Researcher: This site on a cyclic nucleotide-binding protein from Cyanophyceae mixes acidic and basic side chains, exposed backbone and a few greasy spots. How can an 80-residue minibinder satisfy them all?

The target: MHQEIAIALDRQDYQMASQLIQAIPMSDPWGKLYLGKLQAAQSDHEQAEQTFRALLQEDYGPKIAQAAREGLKQLQDHAQAVRQAKLSQATANPEQTQIGALILEPLPTDAKTEAALKFAKIMQVEPYTARMLIPSRGWRLYRIGPIGELEMYGQDLQAAGIPNFAVTMTQVQTLKVHQVCYIQSSQPSPEVLVSDHHSQQTNSFRFQWSDVTQRVEGLVPIFEKVVDRDPRGKLQRKEKTQDHAQFCDLHLPQKGCILRFYDAAYQFNQGIKLTEVDQETSWANWRGLTTLLTQNLPHATTWADFTSFADTAVEQLELLGAFESYINLLRREDSQWDQAFHLYSSLAMLKQQV

The starting binder: MKFTNAQKERIFYRIREEIRLTIEAGELDLEELSLRVARRLRRKVNMPEPELFALTRGMAAAMLAGPAAFEEFKRNYFRQ

Predicted structure:
Amino acid sequence: MHQEIAIALDRQDYQMASQLIQAIPMSDPWGKLYLGKLQAAQSDHEQAEQTFRALLQEDYGPKIAQAAREGLKQLQDHAQAVRQAKLSQATANPEQTQIGALILEPLPTDAKTEAALKFAKIMQVEPYTARMLIPSRGWRLYRIGPIGELEMYGQDLQAAGIPNFAVTMTQVQTLKVHQVCYIQSSQPSPEVLVSDHHSQQTNSFRFQWSDVTQRVEGLVPIFEKVVDRDPRGKLQRKEKTQDHAQFCDLHLPQKGCILRFYDAAYQFNQGIKLTEVDQETSWANWRGLTTLLTQNLPHATTWADFTSFADTAVEQLELLGAFESYINLLRREDSQWDQAFHLYSSLAMLKQQV
Amino acid sequence: MKFTNAQKERIFYRIREEIRLTIEAGELDLEELSLRVARRLRRKVNMPEPELFALTRGMAAAMLAGPAAFEEFKRNYFRQ
């Protein structure tokens, strides 16, 4: 009887297969398994999934469980093939093949359980993995790839109530960054001396405090290679954080630029006085600088979740290809953390331009 | 970079002392010596990191080369 059902399904004789399945005693779990296979063959994929999952919830033994898992895998493989065909269409135009980044935005913890179930179905991942990927705070760099694919996924995620956005690396690379050497004056309106990253030429740059819409703050780690012991007592070379560089970007969208301040590059002995008493350390003067900026920018949105963003983003940045960080820190080796900070700031700049 | 004569003197001797201590601790490789000193001082000196590193490296090279080279380096630094 089981062999006859398999032959009927292989021949696409669904009426015969249905009749043969109905002859199986209700106590025999193989009847329910063949019902799942018939439902899949008839393209009743939701019903087939429910049938196979019901078999897994009952304890019918290892053979039934294995067959039900195989049935679920075949349904998932089919759904993935249909999705891949849709993705190929989404990248038919050359502009849709530009490399981009898909960013997940935070959801409250109490909203994440329902969102994770929807995310898991859309992105074909396990629900607990989906729950871990959806951030509770700050942004997550989730996926890198052709922008057409990312926008298609992003639309499905948005429709499911999972906030996200995508940018192209072309958009990131068109942003203008001025490194601030020092603030020449802060009143009646600010003037800064800026340097060009490539030529090192300096220029005066004047703006209004009201031109600044956003601040981006971050600590960029500086690593040293140190010798440490593993649990077996053997000496190992490890990379450990020894220091941080302190950053503050100001976003001026109407002027088309980012003003980048960082403690390693700022000329504290030039320009306006940042503290009431002369300070011999750049650390103390940096506090003075950030106080001045805060006092003049009560209206600006502050983005300060860089570290949580970068903790997961740095491992993915090679997939974006080479791009300029506009950061010049004294390092033994290039660091993805410089590019991660520039990406984070660029994301904030590009998102406000919706 | 504009510093007063008093600031130039404090910066100069702060760097010299830190180089001396690092040499006494056993670091004689110019590049590593210069990196360790510049990093140690980066939060303590009001000089941008690239300028601090260049100054440190020049001074360390002169100190390793001997007293005549150091005195020439010192004269050039304070002439500015």

Modeller: Both structures and outcomes here are computed, not measured, with each effect resting on a prediction model's rating of the interface.

Researcher: Edited positions are always the binder's. The first step is P50R, where helix 3's proline only grazes the target's A264.

Modeller: It scores far above the start and is kept. R50 hydrogen-bonds to the target's N328 and L329 backbone and the N328 side chain, and rests against L330. Arginine probably supplies reach and donors that proline lacks.

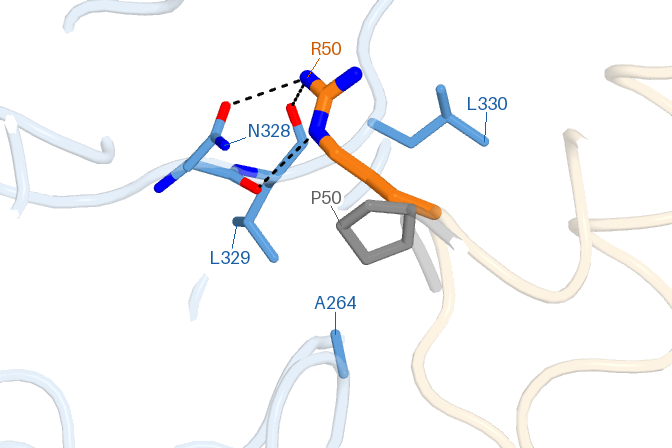
P50R beside target A264 and N328–L330, with the old side chain gray, the new orange and target residues blue. Only one of the repeated predictions is pictured each time, with dashes for its possible hydrogen bonds; some don't hold up in repeat predictions, and the text doesn't count them.

Researcher: What about F3R/L35V/R39L? F3 touches target N269, and L35 touches L330 and R332. R39 meets I222, pairs with E224 and bonds to the F223 and L330 backbone.

Modeller: That scores far below the best design so far, with no reliable placement. Losing R39's polar contacts is a plausible cause, but the edits aren't separated.

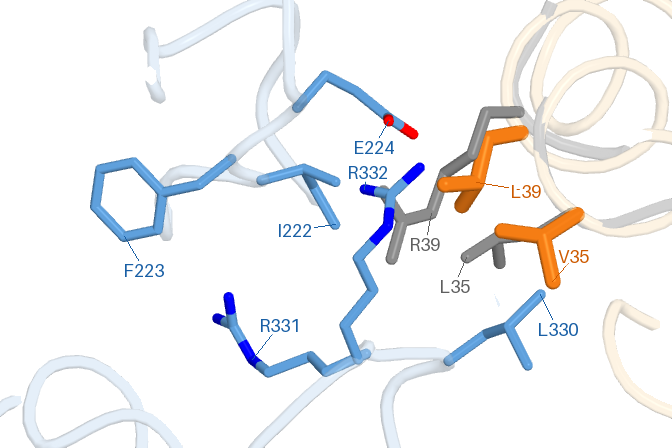
R39L and L35V overlaid on the earlier pose, near target I222, E224, L330 and R332.

Researcher: And F3K/R10A? F3 lies against target N269, and R10 forms a salt bridge with E280.

Modeller: The pair scores below the best design so far. K3 still reaches N269, but A10 loses the bridge. Either that or the missing ring could be responsible.

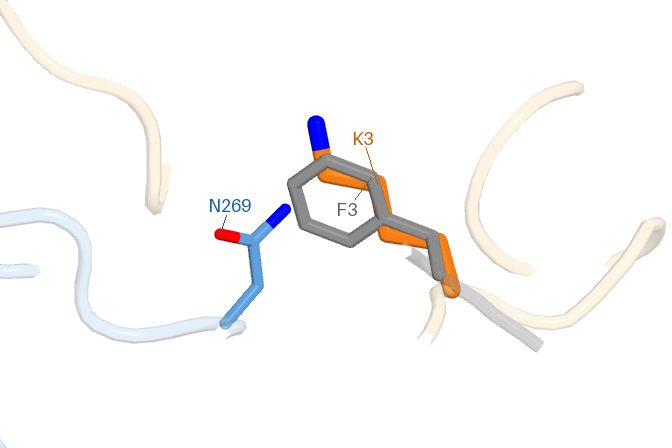
F3K beside target N269.

Researcher: What does V45L do? This loop valine just brushes target E280 and S282.

Modeller: It scores far below, and the binder has no dependable pose. Such faint contacts don't explain the drop.

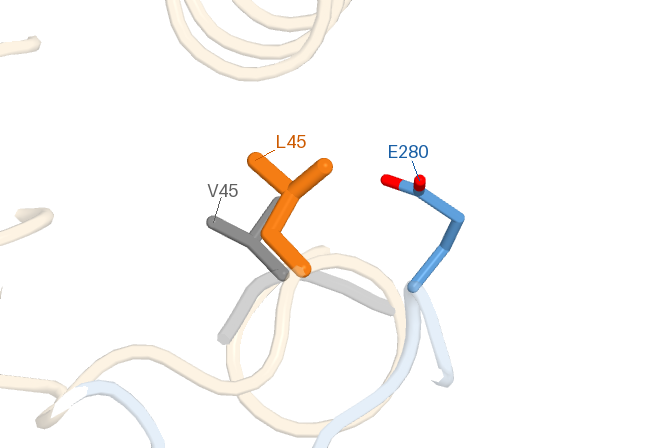
V45L overlaid on the earlier pose, near target E280.

Researcher: Next is R43Y/K44R. R43 pairs with target D243 and bonds to H244, S282 and W283, while K44 skims E280 through S282.

Modeller: This scores far below the best design so far, with the placement uncertain. Tyrosine cannot make the salt bridge, but neither edit can be blamed alone.

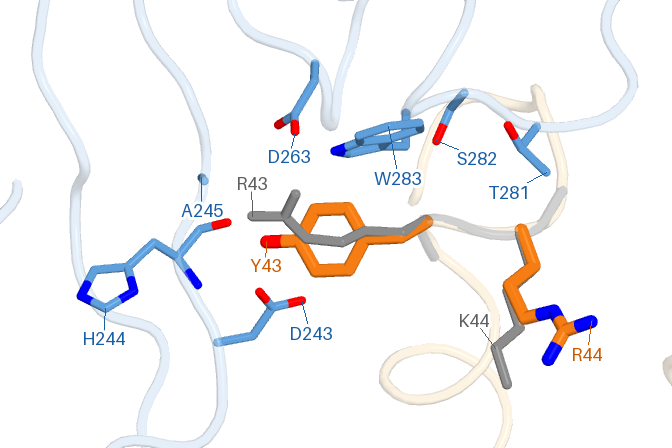
R43Y and K44R overlaid on the earlier pose, near target D243, H244 and T281–W283.

Researcher: How about Q7E/L35Y? Q7 has no consistent contact, and L35 sits against target L330 and R332.

Modeller: It scores above, and both edits carry forward. Y35 adds R331 to those contacts, while E7 stays clear of the target. R39 and R43 each give up a backbone bond. The broad ring may suit this patch of leucine and arginines, though E7 could contribute.

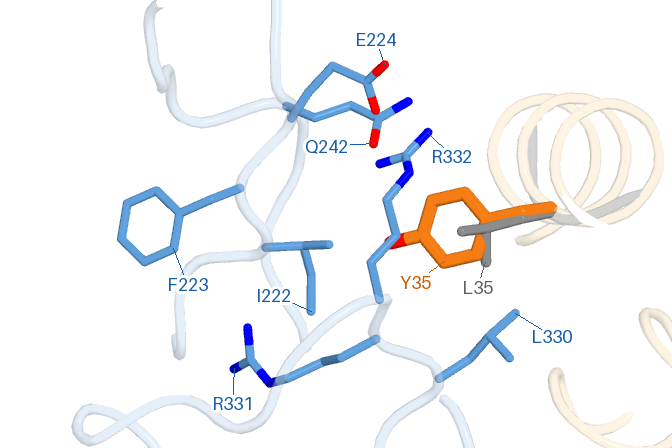
L35Y near target E224 and L330–R332.

Researcher: Then N5E/R43Y/E49D? N5 has no lasting contact. R43 engages target D243, H244 and W283, and E49 touches and bonds to A264 and L330.

Modeller: It scores level with the best design so far and isn't adopted. E5 stays free, Y43 hydrogen-bonds to D243, and the shorter D49 keeps A264 but loses L330. The tyrosine hydroxyl may partly replace the salt bridge here.

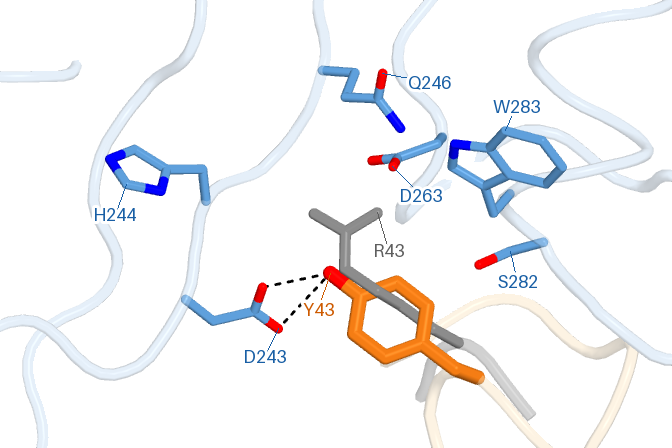
R43Y near target D243, H244, S282 and W283.

Researcher: What of F3Y/T22F/E32D? F3 touches target N269, T22 has no regular partner, and E32 pairs with R332 but lies near the acidic E224.

Modeller: The trio scores above and becomes the best design so far. Y3 keeps N269, F22 stays off the interface, and D32 holds R332 without approaching E224. Binder R43 and N46 gain bonds to the S282 backbone. Less repulsion might help, but no edit is isolated.

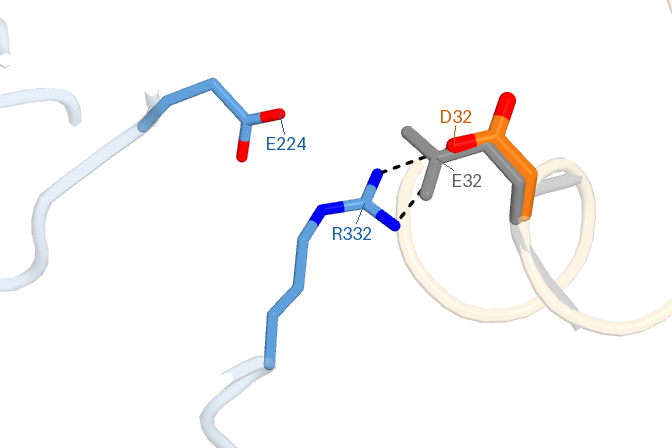
E32D with target E224 and R332.

Researcher: And V45L/E49D? V45 grazes target E280 and S282, and E49 spans A264 and L330.

Modeller: The score is about unchanged, so neither stays. L45 remains peripheral, and D49 loses L330 while binder R50 comes to touch it, perhaps compensating.

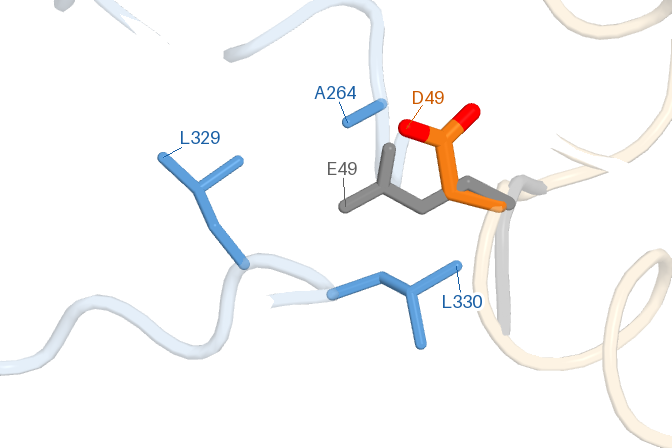
E49D near target A264, L329 and L330.

Researcher: Consider R36N/R43Y/M47L. R36 sits near the like-charged target R332, R43 holds D243, H244, S282 and W283, and M47 has no stable contact.

Modeller: They score far below the best design so far. N36 bonds to R332 and touches V227, L47 stays free, and Y43 keeps only H244. Binder R42 and N46 lose bonds to S282, while F22 meets target D228 and R229. The binder seems to shift, loosening its central contacts.

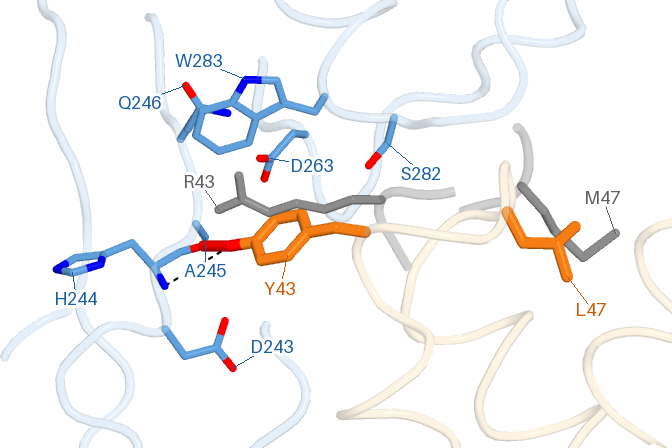
R43Y and M47L near target D243, H244, S282 and W283.

Researcher: What happens with D32V, where the aspartate pairs with target R332?

Modeller: It scores about even, and D32 stays. V32 hardly reaches R332, while binder R36 gains a salt bridge to E224. The original bridge looks dispensable, or replaceable.

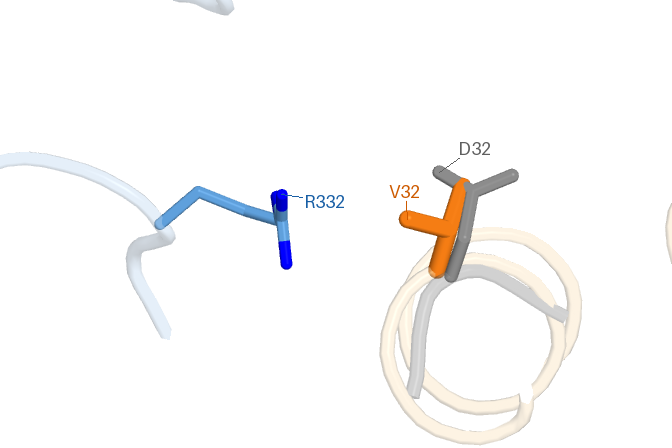
D32V beside target R332.

Researcher: And V45L alone on the present design, with the valine still skirting target E280 and S282?

Modeller: This time it scores on a par and is set aside. Leucine makes the same faint contacts. Its earlier drop may reflect that background or prediction variability.

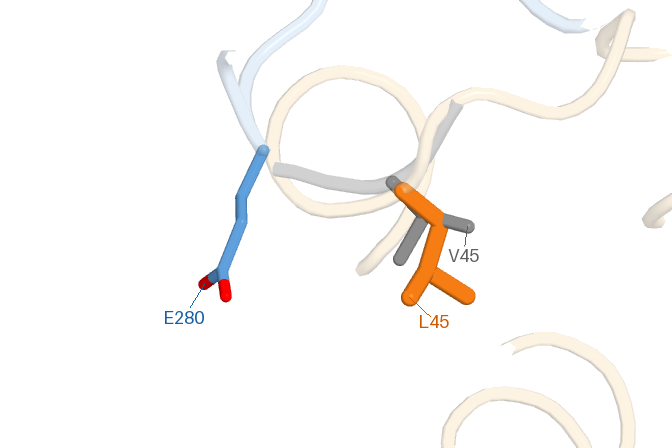
V45L near target E280.

Researcher: Now R39K/R42E/N46I. R39 engages target I222, Q242, D243 and L330. R42 pairs with D243 and D263, and N46 bonds to Q279, S282 and N285.

Modeller: The variant scores far below, without a trustworthy pose. Glutamate would likely face two aspartates, and isoleucine's side chain cannot hydrogen-bond, though their separate costs are unknown.

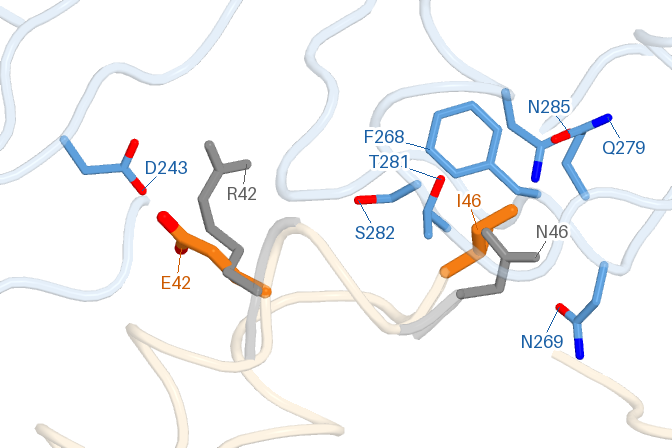
N46I and R42E overlaid on the earlier pose, near target D243, Q279, S282 and N285.

Researcher: How does Y3L/P48V/E49V fare? Y3 touches target N269, P48 lies on A265 and Q267, and E49 holds A264 and L330.

Modeller: It scores below the best design so far. Those neighbours all remain, but V49 lacks the hydrogen bond to L330's backbone. D49 lacks it too without a net drop, so losing the ring or the proline's rigidity may matter.

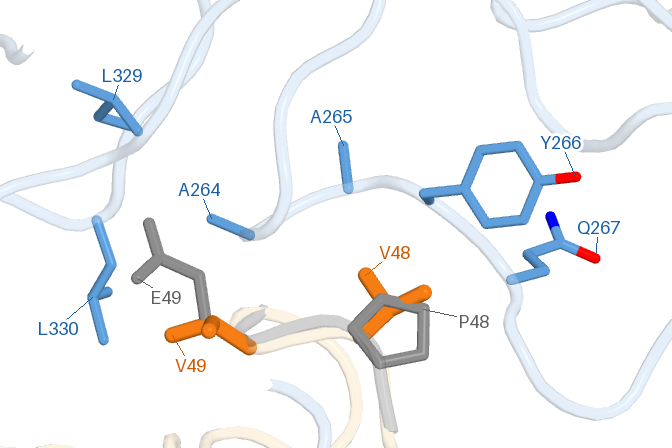
E49V and P48V near target A264–Q267 and L330.

Researcher: And R43Y/P48T? R43 again holds target D243, H244, S282 and W283, with P48 against A265 and Q267.

Modeller: That combination scores below. T48 keeps its neighbours, Y43 loses D243, and binder R50 lets go of N328. Either loss, or a looser loop, could explain it.

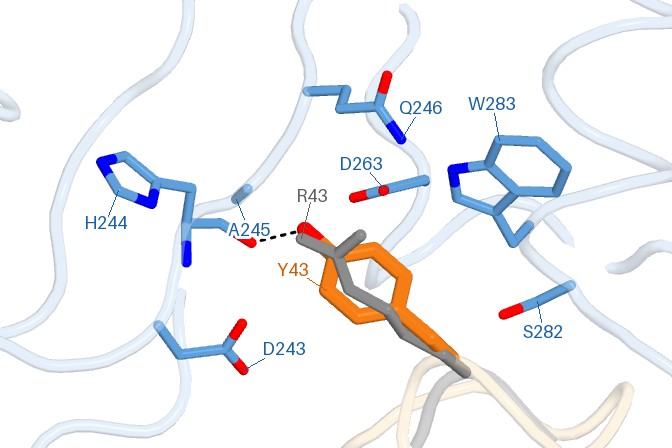
R43Y near target D243, H244, S282 and W283.

Researcher: What about D32E/R43F/N46R? D32 pairs with target R332, R43 pairs with D243 and bonds to nearby backbone, and N46 bonds to Q279, S282 and N285.

Modeller: It also scores below the best design so far. E32 keeps its bridge, F43 merely rests against D243 and S282, and R46 trades its partners for F268, N269 and E280. The lost polar network is the likely cost.

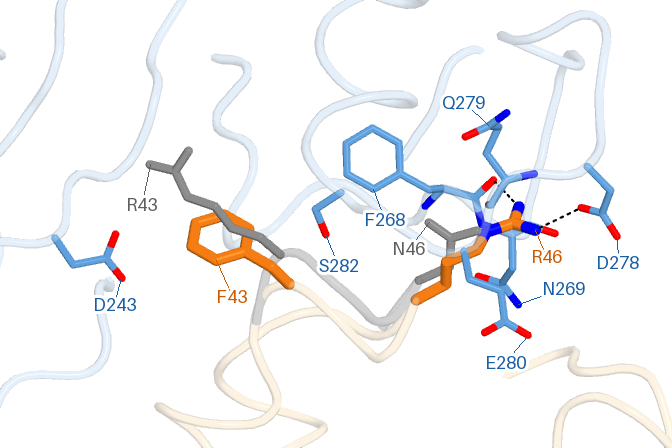
N46R and R43F near target D243, F268, N269, E280 and S282.

Researcher: Which design comes out best overall?

Modeller: The one carrying F3Y/Q7E/T22F/E32D/L35Y/P50R. It scores far above the start, with a confidently predicted interface.

Its sequence: MKYTNAEKERIFYRIREEIRLFIEAGELDLEDLSYRVARRLRRKVNMPERELFALTRGMAAAMLAGPAAFEEFKRNYFRQ

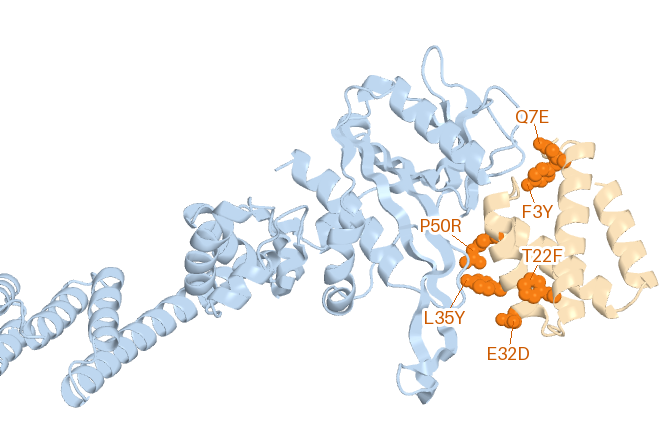
The final complex, target pale blue and binder pale orange, with side chains changed from the start as orange spheres.

Researcher: So what does this target want?

Modeller: The predictions favor a long hydrogen-bond donor at binder position 50, reaching target N328 and L329; P50R is the only gain isolated to one edit. Evidence from grouped edits favors arginines at binder 39, 42 and 43 around target D243 and D263, and a small polar N46 bonding to Q279, S282 and N285.

Around that core, they favor the binder's Y35 against target L330 through R332, an aromatic ring at 3 against N269, R10 paired with E280, and P48 against A265 and Q267. Binder 32 tolerates losing its charge, and 49 appears to accept either acid.

They argue against an acid facing the target's aspartates, or greasy side chains replacing the central donors. Tyrosine at binder 43 breaks even in just one combination, and leucine at 45 offers no predicted gain.